Changing a nanobody against a CRM domain-containing protein

The target is a CRM domain-containing protein, possibly a single domain of it: MPLTNEQKKQYKSIGHDLKPVLIVAGNGLTEGVLVELERALADHELIKVEIRSEDREARAEAIAGLCKAGRAELVQTIGKKALIYRRNPQPNKQLSNIHRYK

The starting nanobody, numbered sequentially along its chain, is: EVQLVESGGGLVQPGGSLRLSCAASGFTLRYQIMAWFRQAPGKEREGVSGIFSALGYTYYADSVKGRFTISSDNAKNTVYLQMNSLRPEDTAVYYCARKDYKRTGGGVEESRTYWGKGTLVTVSS

Predicted complex (target, then binder):
Amino acid sequence: MPLTNEQKKQYKSIGHDLKPVLIVAGNGLTEGVLVELERALADHELIKVEIRSEDREARAEAIAGLCKAGRAELVQTIGKKALIYRRNPQPNKQLSNIHRYK
Amino acid sequence: EVQLVESGGGLVQPGGSLRLSCAASGFTLRYQIMAWFRQAPGKEREGVSGIFSALGYTYYADSVKGRFTISSDNAKNTVYLQMNSLRPEDTAVYYCARKDYKRTGGGVEESRTYWGKGTLVTVSS
Repeated sequence: MPLTNEQKKQYKSIGHDLKPVLIVAGNGLTEGVLVELERALADHELIKVEIRSEDREARAEAIAGLCKAGRAELVQTIGKKALIYRRNPQPNKQLSNIHRYK
Repeated sequence: EVQLVESGGGLVQPGGSLRLSCAASGFTLRYQIMAWFRQAPGKEREGVSGIFSALGYTYYADSVKGRFTISSDNAKNTVYLQMNSLRPEDTAVYYCARKDYKRTGGGVEESRTYWGKGTLVTVSS
């Protein structure tokens, strides 16, 4: 289910204080990045990622690729960072950035 | 302990098919990068295909794209390699592997690889 505009506004507010938990460098969506993407989305649901590329189009492509690979929704982009979300039906409420801020 | 046991190798004519299996134990393969490698006589071991079942991600070496299909059965904790349209140059010992990664300050890098014993595939008339 896609996020509503109200949910996106809430998640942007939560995301403001998040630090990036995943860094994507010049090699893009490697096997290691995919393993960490799955762990981070499963644990935290809402995560901030950093794309270390000076090329704006390459960053957009990487963000789209992360969302597709992780079955995640893009919430926001800010410079070289993106906030992405995937609901976990059985979240760990101590790790989820959606639940622990309630 | 981590164990990987390959099976399904054998002798097949060019154009034929084989299905390799890799039974994994000691871990849940869904959350691991699993891969097939092969080593032909006198050559270095090379990657053939890989799978990350948790995200439905697969990849293939260019030399096997369109002919080989990697898949998994998470309930049986088993990875498969369906090999179609086999050619003499596909002759090799095929290895199942689990590739581990570790998080570093600058990203993610490879750490340990676990290897199966291998299964011989011979493609010959």

All structures and outcomes described here are model predictions, and none comes from an experiment.

The first step combines I33R in CDR1 with R103L in CDR3 and is predicted to be strongly deleterious. In the starting design, the binder's I33 rests against E31 and V35 on a target helix, while its R103 hydrogen-bonds to the backbone of target V21 and lies along E36, close to the like charge of R39. The variant cannot be placed reliably on the target. Leucine cannot make that side-chain hydrogen bond, and arginine brings a charge up against a valine, so either change could be responsible. The starting sequence remains the working design.

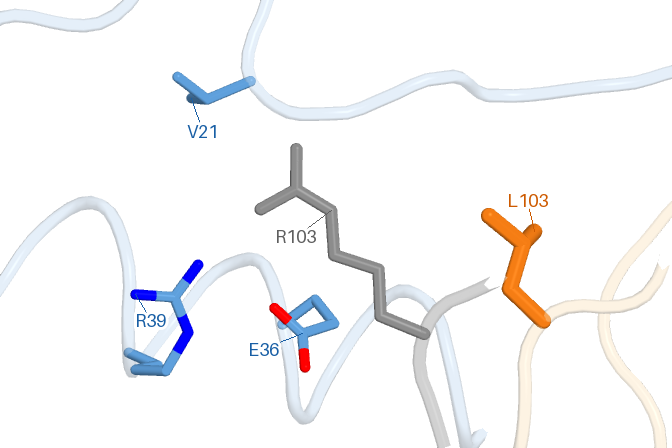
R103L overlaid on the working design's pose near V21, E36 and R39, with the old side chain gray, the new one orange and target residues blue. Here and below, any dashes link polar atoms that lie close in one sampled model; the text follows the consensus of the predictions, so the two can differ.

Next come A54S in CDR2 and G106T in CDR3, together predicted to be deleterious. The serine keeps the alanine's contact with target E38 and adds a hydrogen bond to it. The glycine only grazed target R52, and the threonine does little more, brushing I23, A25 and R52. Elsewhere, the binder's Y31 gains contact with target E38 and A42, and its R103 with L22, but its L55 leaves target L34 and its K99 stops packing against E31. Those losses along the helix may outweigh the new hydrogen bond, and neither change is kept.

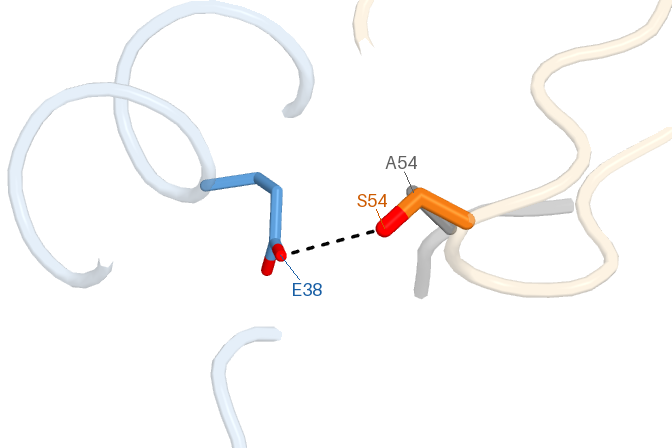
A54S beside target E38.

F52Y with L55W, both in CDR2, is predicted to be highly damaging. The binder's F52 covers L34, V35 and E38 of the target helix, and L55 sits alongside it on L34 and E38. With both enlarged, no convincing pose emerges. An added hydroxyl and a bulky indole may be more than this largely nonpolar patch can accommodate.

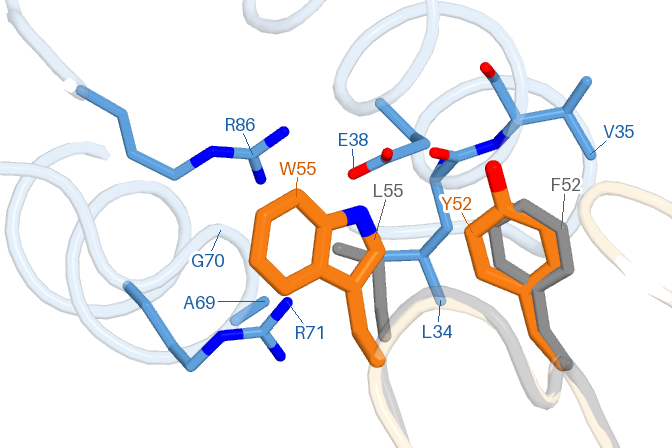
F52Y and L55W overlaid on the working design's pose, with target L34, V35, E38 and nearby residues.

Pairing I33N with Y57I is also predicted to be strongly deleterious. Asparagine puts a polar amide where isoleucine met target E31 and V35, and isoleucine replaces the CDR2 ring that lay against target L34. Both could weaken the cover over the helix's hydrophobic side chains, though the modelled complex is too uncertain to show it.

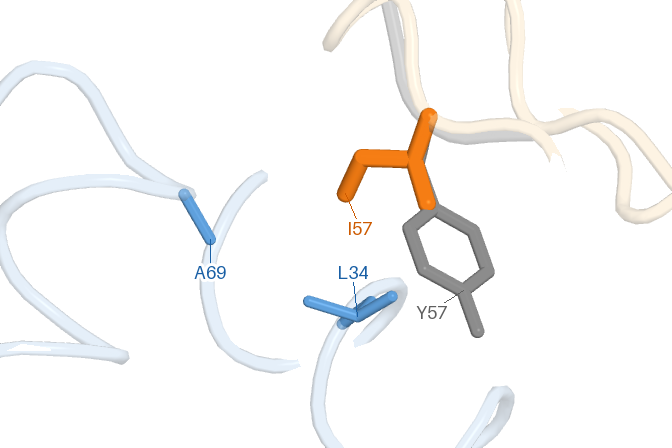
Y57I overlaid on the working design's pose, near target L34 and A69.

I33R returns with V108I in CDR3, and the combination is predicted to be very damaging. The binder's V108 fits against target G32 and E36, where the glycine allows a close approach and an extra methyl group might crowd the helix. Again there is no dependable pose. Both variants carrying R33 have fared badly, which casts suspicion on the arginine and leaves the effect of V108I open.

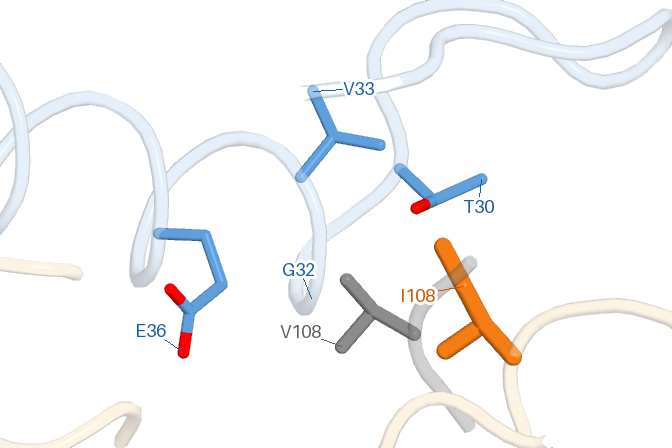
V108I overlaid on the working design's pose, with target T30, G32, V33 and E36.

The CDR2 changes Y57L and Y59D are predicted to be deleterious. They remove the ring on target L34 and the tyrosine that touches and hydrogen-bonds to target E31. The variant's position is uncertain, but an aspartate at 59 would set a negative charge near that glutamate, a plausible source of repulsion.

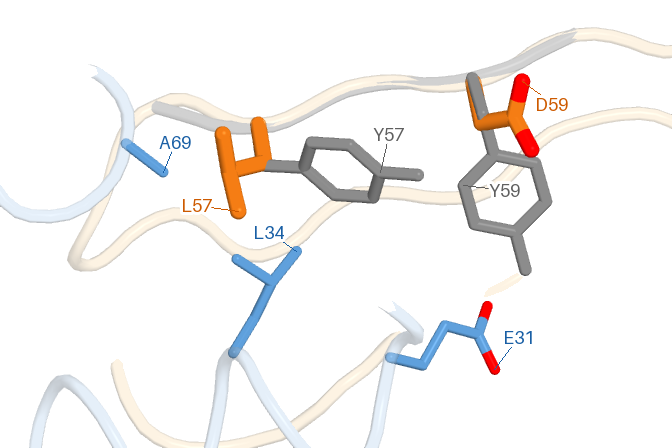
Y57L and Y59D overlaid on the working design's pose, near target E31, L34 and A69.

For L55N with Y59F, the result is predicted to be severely damaging. Asparagine is a poor replacement for a leucine lying on target L34 and the stem of E38, and phenylalanine lacks the hydroxyl that tyrosine offers to target E31. With no trustworthy pose for the variant, the two effects cannot be separated.

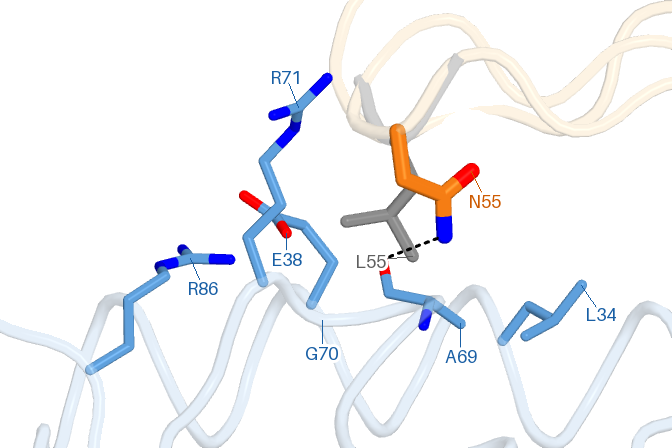
L55N with target L34, E38, A69, G70, R71 and R86.

In CDR3, K99H and R103N are together predicted to be strongly deleterious. The binder's K99 forms a salt bridge with target E31, and its R103 reaches past E36 to the backbone of V21. Histidine and asparagine are shorter and largely uncharged, so they probably offer less to this acidic helix. The model finds no settled arrangement for the complex.

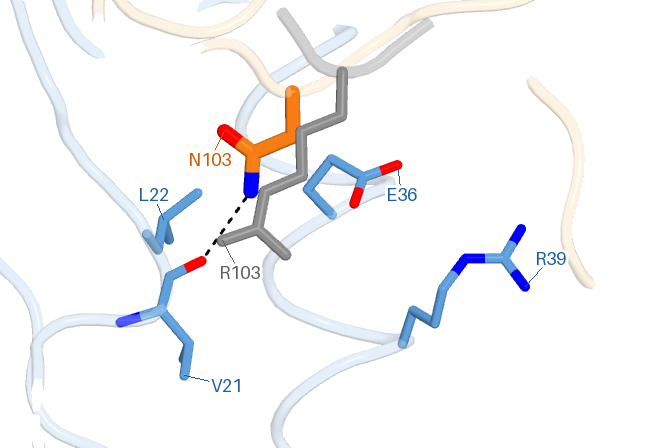
R103N with target V21, L22, E36 and R39.

Combining F52V with A54S is predicted to be highly damaging, and gives no reliable pose. Valine is unlikely to span target L34, V35 and E38 as the phenyl ring does. Serine at 54 was compatible with a docked complex earlier, which makes the lost ring the likelier culprit, although that variant also fell behind the working design.

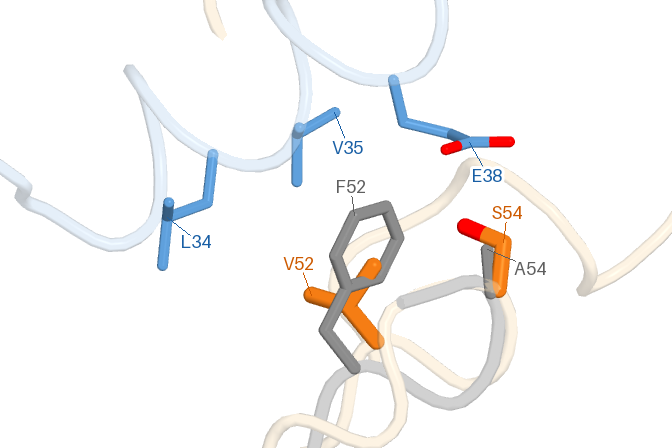
F52V and A54S with target L34, V35 and E38.

The next step, Y101P with G106D, is predicted to be very damaging. The binder's Y101 lies over target E31 and G32 and hydrogen-bonds to E31. Proline gives up both ring and hydroxyl and constrains the CDR3 backbone, while aspartate adds a charge where glycine scarcely met the target. The variant has no credible placement, and the starting sequence is still the working design.

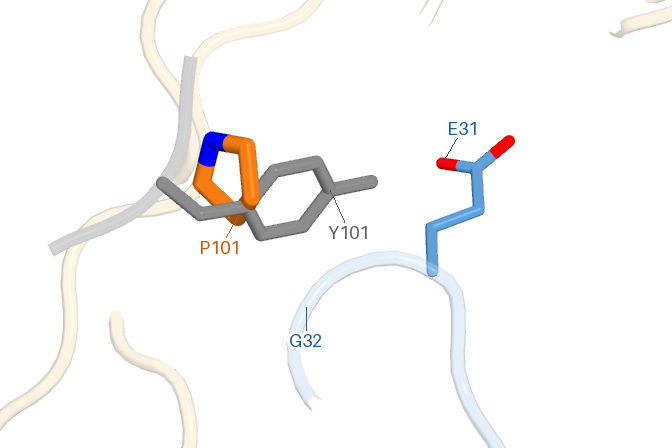
Y101P overlaid on the working design's pose, beside target E31 and G32.

R103K together with G106L is predicted to be beneficial. Lysine preserves the hydrogen bond to the backbone of target V21 and the packing on E36, and adds a salt bridge to E36, though it remains near R39. Leucine turns a marginal contact with target R52 into packing along P20, V21, L22 and I23, where a loop runs into a strand, and its backbone hydrogen-bonds to that of I23. The binder's L55 also picks up target G70. CDR3 thus gains a hydrophobic foothold beside the helix, which may explain much of the improvement, but neither change is tested alone. Both enter the working design.

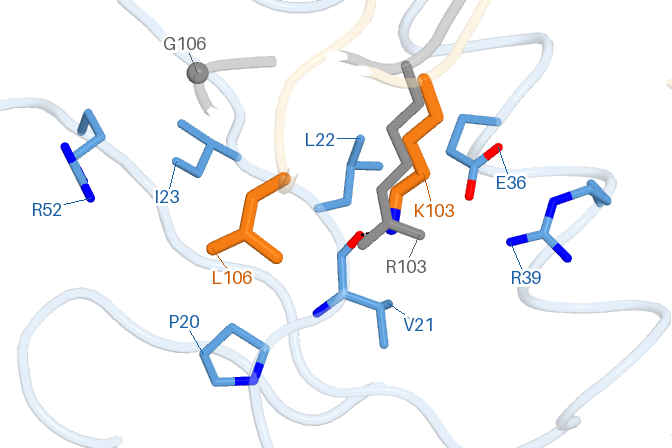
R103K and G106L with target P20 through I23, E36, R39 and R52.

On this new background, L55K with Y101F is predicted to be strongly deleterious. The binder's L55 lay against target L34, E38, A69 and G70. Lysine keeps only E38 and brings its positive charge close to target R71 and R86. Phenylalanine at 101 still covers target E31 and G32 and adds V35, but loses the hydrogen bond to E31. The binder's Y31 gains contact with E38, apparently too little to offset the lost packing, lost hydrogen bond and likely repulsion. The pair is dropped.

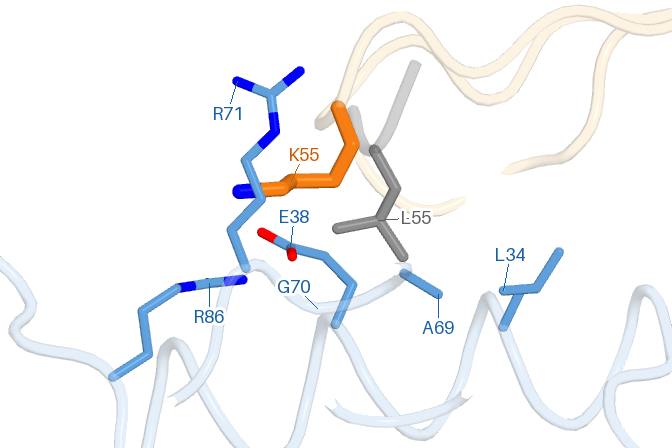
L55K with target L34, E38, A69, G70, R71 and R86.

I33S with F52Y is predicted to be severely damaging. Both binder positions touch target V35, and both become more polar, with serine also giving up much of the isoleucine's bulk. The complex cannot be modelled with confidence. The result fits a preference for nonpolar groups around this valine, although each of these positions has only been changed alongside another.

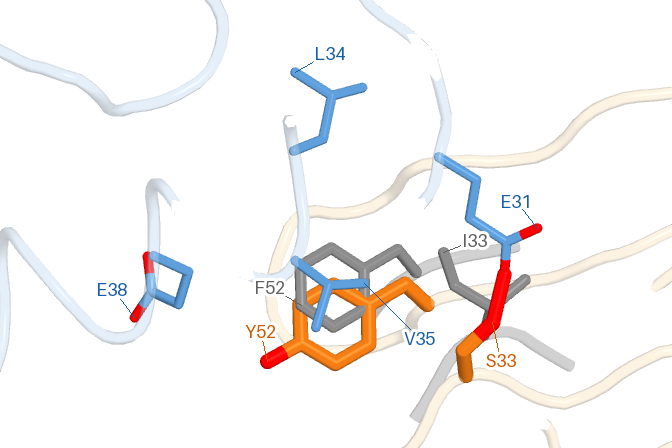
I33S and F52Y with target E31, L34, V35 and E38.

Changing I33M and G107R together is predicted to be advantageous. Methionine contacts target E31 and V35 as isoleucine did, and unlike arginine, asparagine or serine it keeps the site hydrophobic. Arginine at 107 replaces a CDR3 glycine that had no consistent contact, and its only notable neighbor is the like-charged target R52. Meanwhile the binder's Y101 extends onto V35, and its Y59 loses both its packing and its hydrogen bond to E31. Better cover of V35 may help, but the contacts do not clearly explain the gain. Both changes are carried forward.

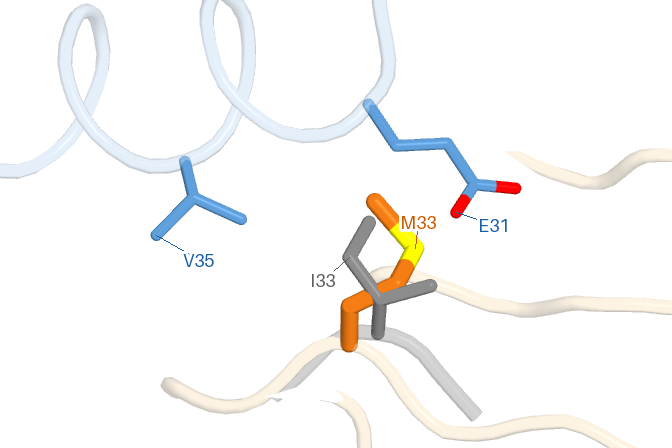
I33M with target E31 and V35.

Y101R combined with L106F is predicted to be highly damaging. The binder's Y101 now spans target E31, G32 and V35, and arginine, though complementary in charge to E31, may not reproduce that flat contact or its hydrogen bond. Phenylalanine may fit less well than leucine along target P20 through I23. No clear pose remains to test either idea, and the working design stands.

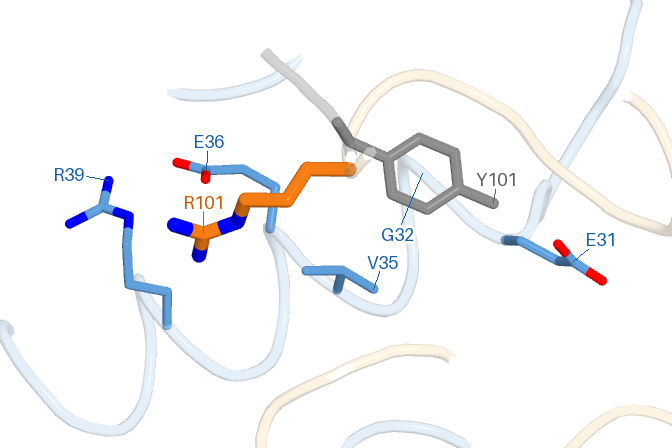
Y101R overlaid on the working design's pose, with target E31, G32, V35, E36 and R39.

The chemically conservative pair F52M and L55I is predicted to be strongly deleterious. Methionine retains target V35 and E38 but lets go of L34. Isoleucine retains L34 and A69 but loses E38 and G70, along with a backbone-mediated hydrogen bond to target R71 that L55 makes in the current working design. The binder's R30 also comes near the like charge of R71. Both replacements are hydrophobic, so the shapes of phenylalanine and leucine appear to matter too.

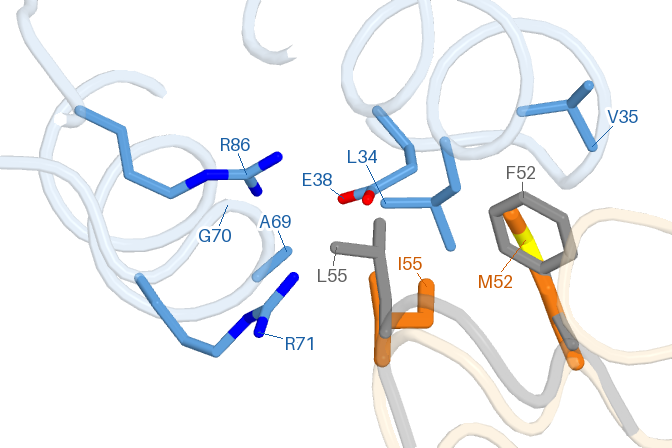
F52M and L55I with target L34, V35, E38, A69, G70, R71 and R86.

Introducing L55F and L106W is predicted to be very damaging. One leucine nestles between the target helices bearing L34 and A69, and the other follows the target's P20 to I23 segment. Large, rigid rings could crowd either site or disturb the backbone hydrogen bonds there. This is inference, since the variant does not dock convincingly, and both leucines stay.

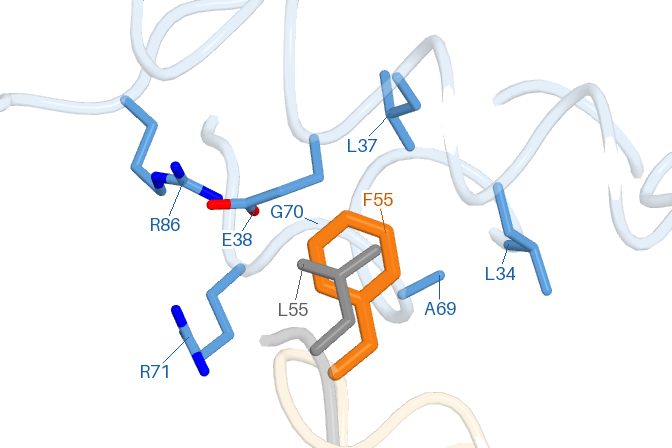
L55F with target L34, L37, E38, A69, G70, R71 and R86.

Y31L in CDR1 with Y59S in CDR2 is predicted to be beneficial. The binder's Y31 only skimmed target E38, and the leucine has no persistent contact. Its Y59 had already drawn away from the target, and the serine just brushes E31. These slight contacts do not account for the improvement, but the result suggests that neither tyrosine is needed in this background. Both changes are kept.

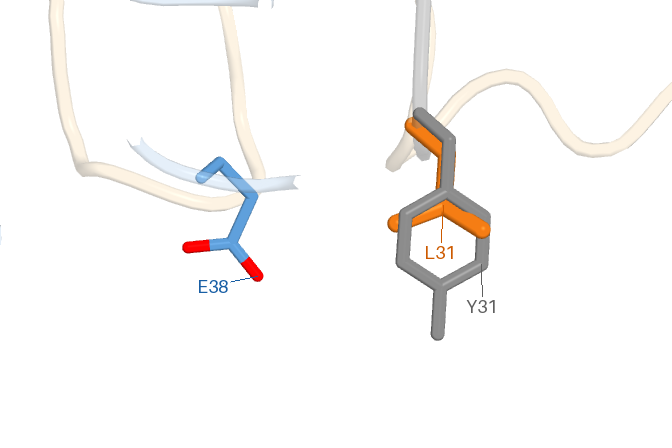
Y31L near target E38.

The best design overall carries Y31L, I33M, Y59S, R103K, G106L and G107R. It is predicted to be far better than the start and has a confidently modelled interface, in which the binder's Y57 now hydrogen-bonds to target E31 and packs against both E31 and L34.

Its sequence is: EVQLVESGGGLVQPGGSLRLSCAASGFTLRLQMMAWFRQAPGKEREGVSGIFSALGYTSYADSVKGRFTISSDNAKNTVYLQMNSLRPEDTAVYYCARKDYKKTGLRVEESRTYWGKGTLVTVSS

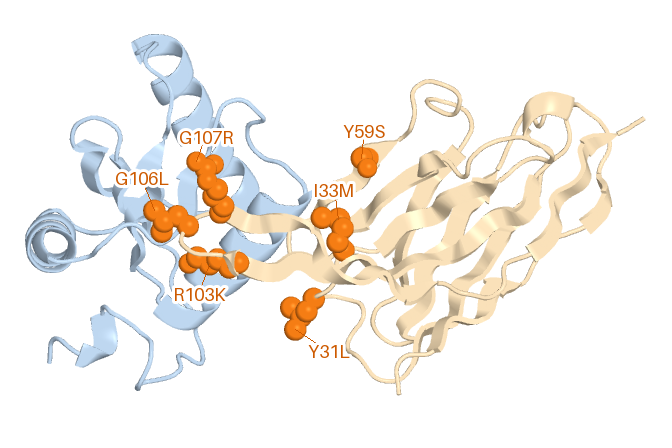
The whole final complex, with the target pale blue, the binder pale orange and side chains that differ from the start as orange spheres.

The predictions favor a binder that covers the nonpolar face of the target's E31 to R39 helix while pairing with its acidic side chains. Around target L34, V35 and E38, that means methionine or isoleucine at binder position 33, phenylalanine at 52, a small alanine at 54, leucine at 55 and tyrosine at 57. Target E31 is met by the binder's K99 and the hydroxyls of Y57 and Y101, and target G32 by Y101 and V108. A long, positive side chain suits 103, where lysine reaches both target E36 and the V21 backbone. Leucine at 106 extends the interface onto target P20 through I23. Binder positions 31 and 59 can do without their rings, and the value of R107 is unresolved.

The predictions disfavor polar or charged residues at 33, reshaping 52 or 55, larger aromatics at 106, positive charge at 55 near target R71 and R86, and giving up the side chains that pair with target E31 and E36 from 99, 101 and 103. Because every step changes two residues, these preferences are patterns across variants, and no single substitution's effect is established.